# Mutations in a minibinder against a YgiT-type zinc finger protein

The target is a YgiT-type zinc finger domain-containing protein from Eubacterium, or possibly one domain of it.

Target sequence: MELKMTFCPFCQEKHEVELRWENEQYRFDEIVVVYPKAVYYCDRTNNEFVSAGLESDNEEAAYRAYLDQHGRVVADDFEENIVYEEL

Starting minibinder: LRVRIRELKGGYYMIEARGRYYLASDEMELTWFLIRLIMDARRARAVARRALREFRARAARRQ

This is the structural model for those sequences.
Amino acid sequence: MELKMTFCPFCQEKHEVELRWENEQYRFDEIVVVYPKAVYYCDRTNNEFVSAGLESDNEEAAYRAYLDQHGRVVADDFEENIVYEEL
Amino acid sequence: LRVRIRELKGGYYMIEARGRYYLASDEMELTWFLIRLIMDARRARAVARRALREFRARAARRQ
Repeated sequence: MELKMTFCPFCQEKHEVELRWENEQYRFDEIVVVYPKAVYYCDRTNNEFVSAGLESDNEEAAYRAYLDQHGRVVADDFEENIVYEEL
Repeated sequence: LRVRIRELKGGYYMIEARGRYYLASDEMELTWFLIRLIMDARRARAVARRALREFRARAARRQ
């Protein structure tokens, strides 16, 4: 269990919330990937929310999942790795 | 797409869209979220401006 001190929009005060991961779909044009979306959970209200910083991390995770599945170029005989997309 | 925007204490905003709650810590983060949710920057800015205008009007009526 990972706890973080942050402003909770449901309680409207700072308190510890739990960081959780949930599999979620993300659509890149006509391609859909599943990635581990991070959310905050407030156990006082049993509600979840996402801050801007956390959502920025989530989008990077979704893009990473896309690259891992679809964006890489792999040589037919696997003699060397070719990185099509970098940083 | 249905987007609900609520002003909170301390200048925060909560956005409800697509079954999720998003926390914006200022007007810039509010606009950032709306651009991403609406996927149309001009329309998202218009929505943000309208919401902020309404919140200011409500504050003025309480005076």

All structures and binding outcomes described here are computed predictions, not experimental measurements.

## Arg36Tyr

Arg36Tyr, in the binder's first helix, is neither favored nor disfavored by the calculation. Arginine forms a salt bridge with target Glu59, whereas tyrosine hydrogen-bonds to and lies against Glu55. As the pose shifts, binder Arg43 takes up a bridge to Glu59, which may compensate. The starting design remains the template for further mutation.

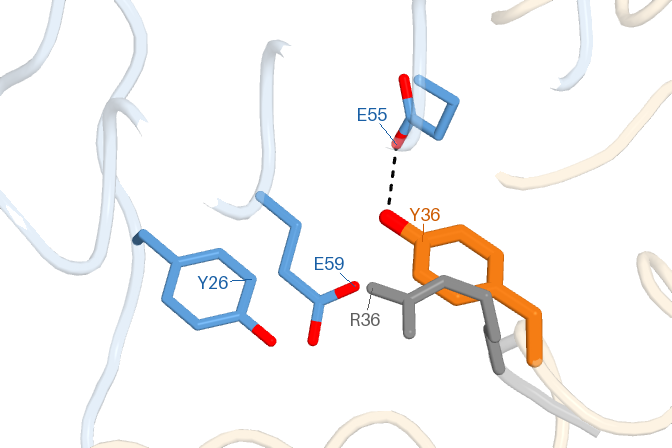
Arg36Tyr with target Tyr26, Glu55 and Glu59, showing the old side chain in gray, the new one in orange and target residues in blue. Only one of the repeated predictions is pictured each time, with dashes for its possible hydrogen bonds; the text counts only contacts that most of the models share.

## Arg20Leu + Arg36Ile

The calculation strongly disfavors Arg20Leu + Arg36Ile, and the pair is dropped. In the template, Arg20 on the third strand bridges to target Glu22, Glu24 and Glu48, while Arg36 pairs with Glu59. Hydrophobic replacements cannot make these interactions, but the variant has no reliably predicted placement, and neither mutation can be singled out.

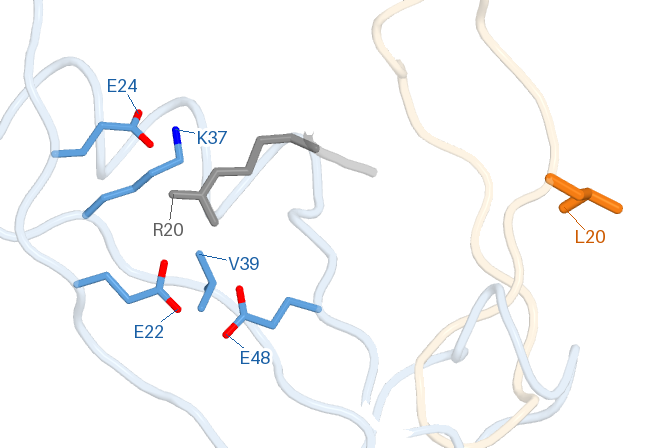
Arg20Leu, laid onto the earlier pose, with target Glu22, Glu24, Lys37, Val39 and Glu48.

## Arg20Ser

Arg20Ser makes no appreciable difference, so the template stands. Serine gives up the salt bridges and, in a shifted pose, hydrogen-bonds to target Lys37. Arginine had held its positive charge close to that lysine, so relief of repulsion may offset the loss.

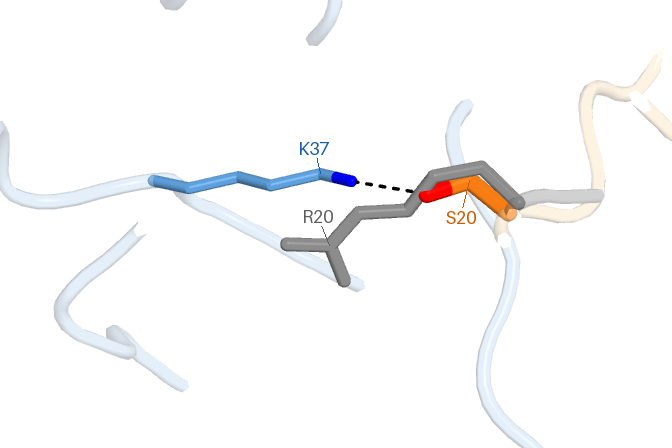
Arg20Ser with target Lys37, the old binder laid onto the new pose.

## Glu7Pro

Glu7Pro, in the first strand, is favored and becomes the template. The glutamate has no persistent target contact, and proline only grazes target Glu86 as the pose shifts. So slight a contact hardly explains the gain; removing a negative charge near an acidic stretch, or restraining the backbone, may matter more.

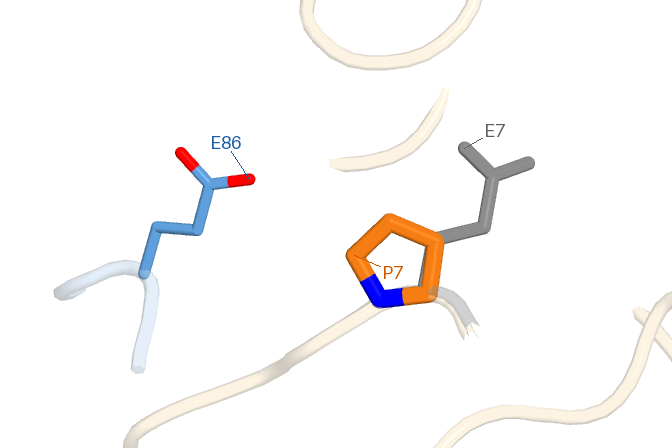
Glu7Pro with target Glu86, the old binder laid onto the new pose.

## Trp32Asn

Trp32Asn is disfavored by the calculation and discarded. Tryptophan in the first helix covers target Ala52, Glu55 and Ser56, while the small, polar asparagine makes no lasting contact. The pose moves, and binder Phe33 and Arg36 also lose packing, despite gains along the third strand. The broad indole ring probably seats this helix against the target's.

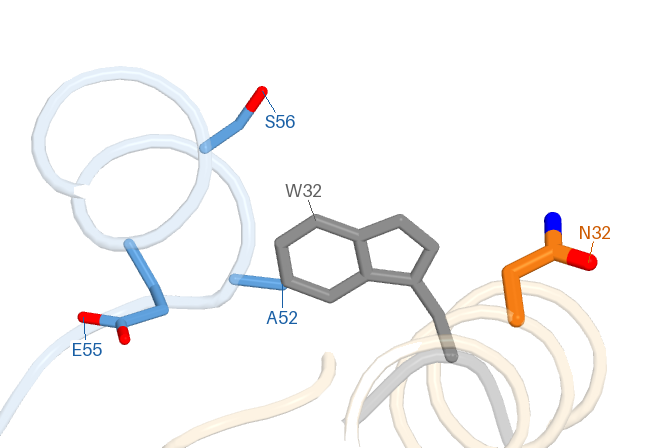
Trp32Asn with target Ala52, Glu55 and Ser56.

## Ser25Ala

The calculation disfavors Ser25Ala, leaving the template unchanged. Neither residue at this loop position consistently touches the target, so contacts offer no explanation. The serine hydroxyl might stabilize the binder's turn into its first helix.

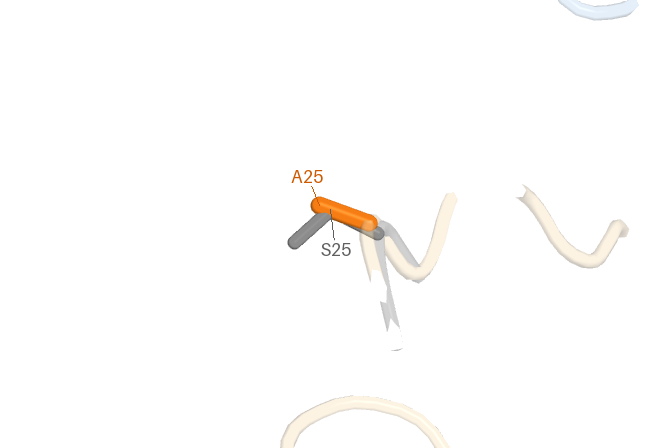
Ser25Ala, with no target residue close enough to be drawn.

## Arg36Tyr + Arg43Lys

Arg36Tyr + Arg43Lys is strongly disfavored and is not retained. Tyr36 replaces the salt bridge with hydrogen bonds and packing to target Glu55 and Glu59, while Lys43, in the second helix, loses arginine's contact with target Ile82. Binder Trp32 also slips off Glu55 and Ser56. Arg36Tyr alone was neutral, which suggests that Lys43 or the combination is costly, although that earlier template lacked Pro7.

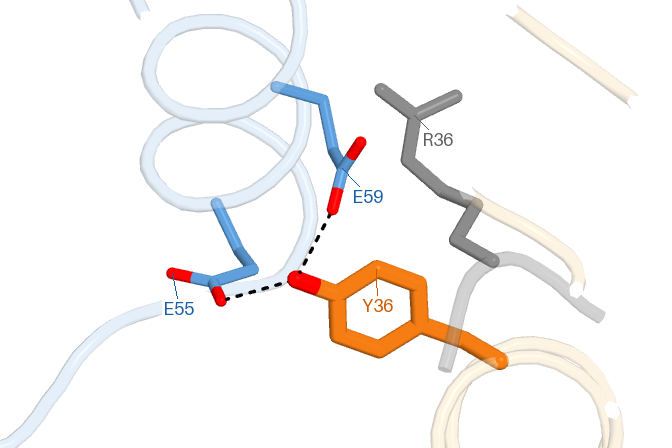
Arg36Tyr with target Glu55 and Glu59.

## Arg20Met + Phe55Tyr

Arg20Met + Phe55Tyr is disfavored, and the template is kept. Methionine trades the salt bridges for packing against target Val50. In the second helix, Tyr55 fails to keep phenylalanine's contact with target Glu86, and the pose shifts. Since serine was tolerated at position 20, lost charge alone is an unconvincing explanation, and either mutation could contribute.

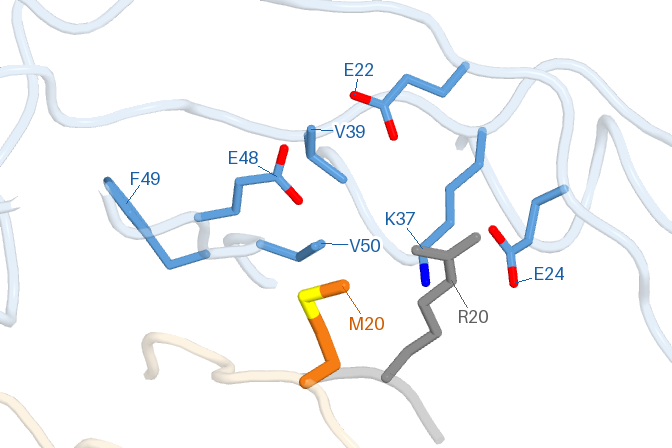
Arg20Met with target Glu22, Glu24, Lys37, Val39, Glu48, Phe49 and Val50.

## Val3Leu

Val3Leu is disfavored by the calculation and set aside. In the template, Val3 joins the binder's first strand to the target's C-terminal strand through backbone hydrogen bonds with Val83 and Glu85. With leucine, the pose changes and these bonds disappear. Beta-branched valine suits an extended backbone and plausibly holds the strands in register better.

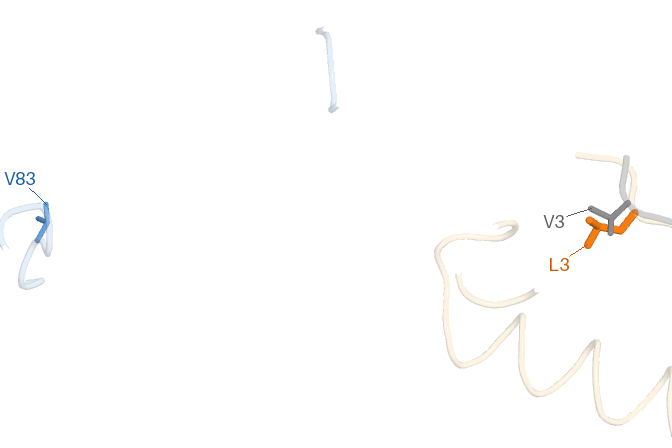
Val3Leu with target Val83.

## Arg6Phe

The calculation is indifferent to Arg6Phe, which is not adopted. Arginine in the first strand rests against target Leu87; phenylalanine keeps this contact and also reaches Glu85. The shifted pose adds a backbone bond from binder Leu23 to target Ala52, yet these additions bring no clear predicted benefit.

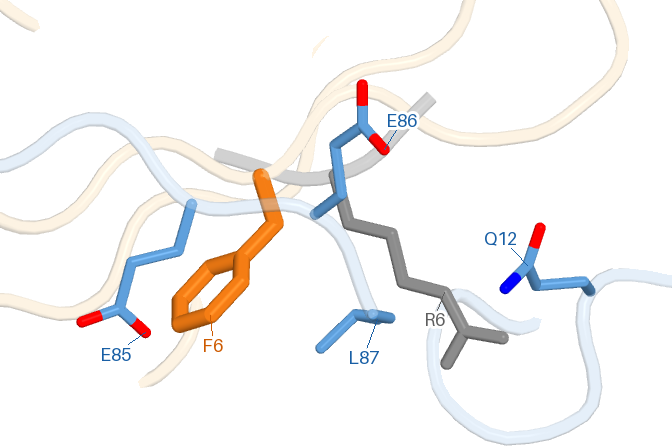
Arg6Phe with target Gln12, Glu85, Glu86 and Leu87.

## Leu23Trp + Val47Trp

Leu23Trp + Val47Trp is strongly disfavored, so both are dropped. On the third strand, Trp23 preserves leucine's packing with target Phe7, Pro9 and Phe49, adding contact with Ser51 and hydrogen bonds to the Phe7 and Ala52 backbones. In the second helix, Val47 only brushes target Ile82 and Tyr84, whereas Trp47 lies against Tyr26, Ala62, Tyr63 and Tyr66. However, binder Trp32 loses its hold on the target helix. The combined bulk seems to force a poorer pose despite the new contacts.

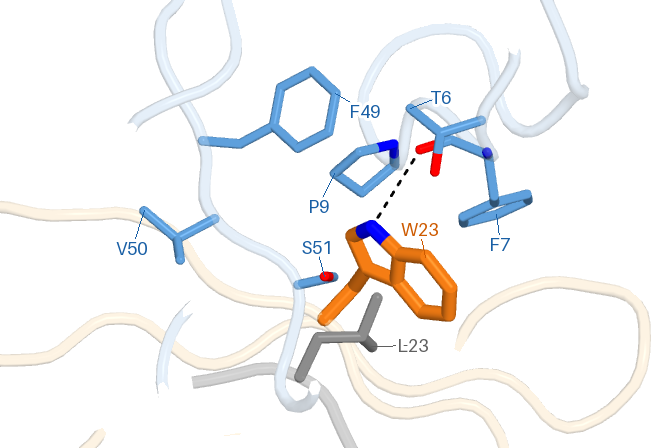
Leu23Trp with target Thr6, Phe7, Pro9, Phe49, Val50 and Ser51.

## Ile5Ala + Phe33Leu

The calculation favors Ile5Ala + Phe33Leu, and both enter the template. Ala5 retains isoleucine's packing on target Tyr84 and its backbone bonds to Glu85 and Leu87. Leu33 keeps phenylalanine's contacts with target Ala52 and Glu55 but releases Ser51. Elsewhere, binder Tyr22 meets Glu55, binder Leu23 bonds to the Ala52 backbone, and binder Arg50 reaches Tyr84. Smaller side chains may allow a closer fit, though their separate effects are unknown.

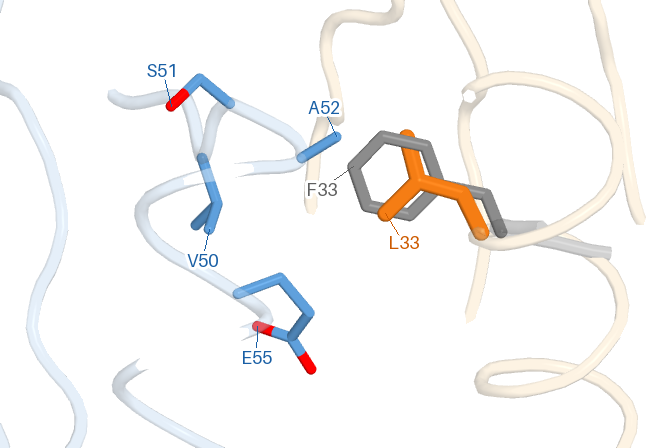
Phe33Leu with target Val50, Ser51, Ala52 and Glu55.

## Tyr12Ala

Tyr12Ala, on the second strand, is disfavored and discarded. Tyrosine packs against target Phe7, which alanine scarcely reaches, and the pose shifts. The exposed phenylalanine probably needs a large partner to cover it.

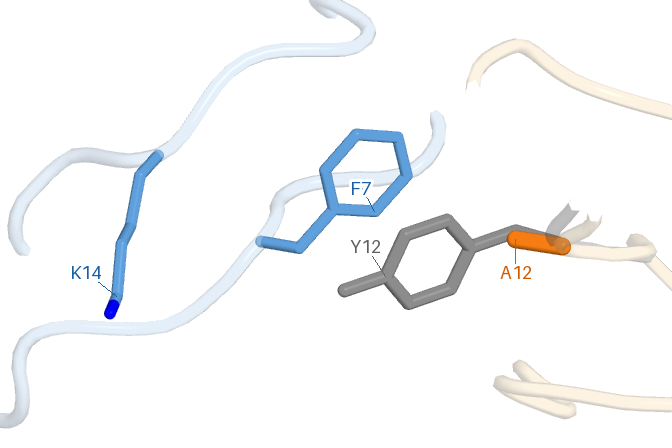
Tyr12Ala with target Phe7 and Lys14.

## Arg50Leu

The calculation disfavors Arg50Leu, so arginine stays. From the second helix, it lies against target Tyr84, whereas leucine finds no stable contact in the altered pose. Arginine's reach and flat, cationic end may suit the aromatic ring better than a short hydrocarbon does.

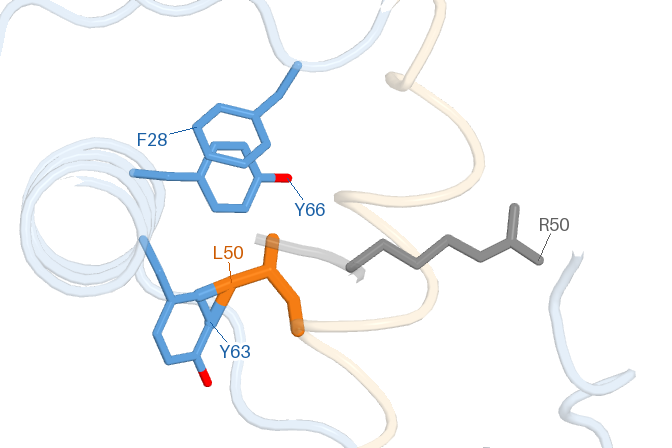
Arg50Leu with target Phe28, Tyr63 and Tyr66, the old binder laid onto the new pose.

## Arg20Lys

Arg20Lys leaves the prediction essentially level and is not carried forward. Lysine keeps the salt bridges to target Glu22 and Glu24, losing the one to Glu48 but also the close approach to Lys37. Binder Arg2 gains contact with target Glu85 while binder Tyr22 leaves Glu55. As with serine, gains and losses appear to balance.

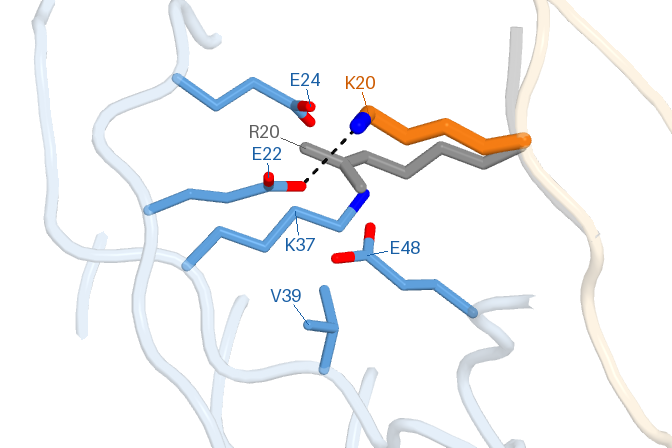
Arg20Lys with target Glu22, Glu24, Lys37, Val39 and Glu48.

## Met28Arg

Met28Arg, in the first helix, is favored by the calculation and joins the template. Neither side chain maintains contact with the target, although binder Phe55 regains its packing against target Glu86. Direct contacts do not explain the result; added positive charge may complement this acidic target at a distance.

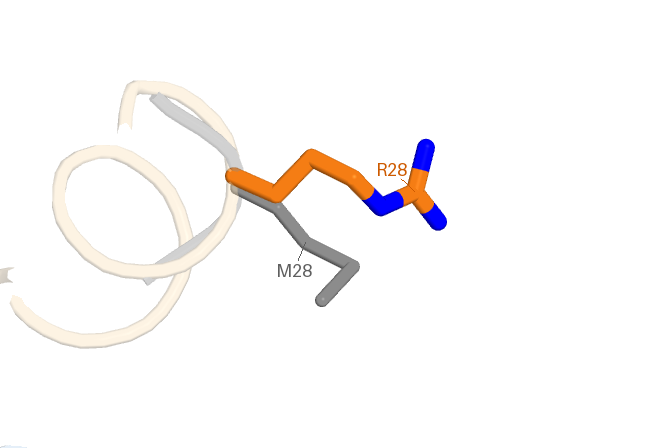
Met28Arg, with no target residue close enough to be drawn.

## The resulting design

The best design carries Ile5Ala + Glu7Pro + Met28Arg + Phe33Leu. The calculation favors it strongly over the start and predicts its interface with confidence.

Final sequence: LRVRARPLKGGYYMIEARGRYYLASDERELTWLLIRLIMDARRARAVARRALREFRARAARRQ

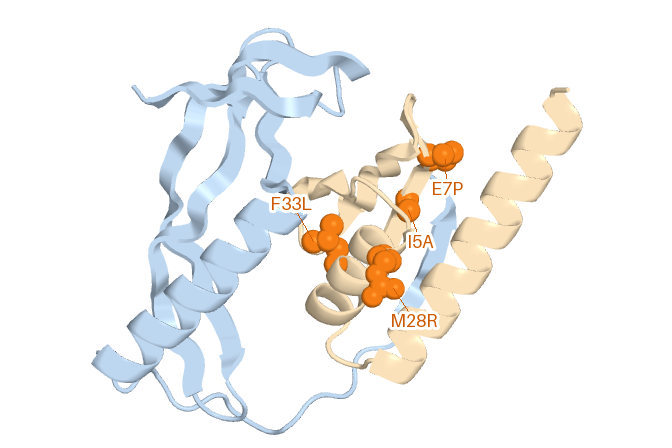
The final complex, with the target in pale blue, the binder in pale orange and side chains that differ from the start as orange spheres.

## What the predictions favor

The predictions favor a binder that pairs with the target's backbone in two regions. Binder Leu1, Val3 and Ala5 run along target Asn81 to Leu87, with valine preferred to leucine at position 3. Binder Tyr21 and Leu23 bond to target Val50 and Ala52.

Aromatic and hydrophobic side chains at binder positions 12, 14, 21 and 23 cover target Phe7, Pro9, Phe10 and Phe49. Against the target helix, the preferred arrangement is a broad tryptophan at binder position 32 beside leucine at 33, with Arg36 bridging to target Glu55 and Glu59. The binder's Arg43 and Arg50 provide long side chains against target Ile82 and Tyr84. Position 20 tolerates arginine, lysine or serine, and Pro7, Ser25 and Arg28 are preferred despite little or no direct contact.

The predictions argue against shrinking binder Tyr12 or Trp32, replacing Arg50 with leucine, making positions 20 and 36 both hydrophobic, combining Tyr36 with Lys43, or placing tryptophan at both 23 and 47. Extra contacts appear to offer little when they displace the existing fit.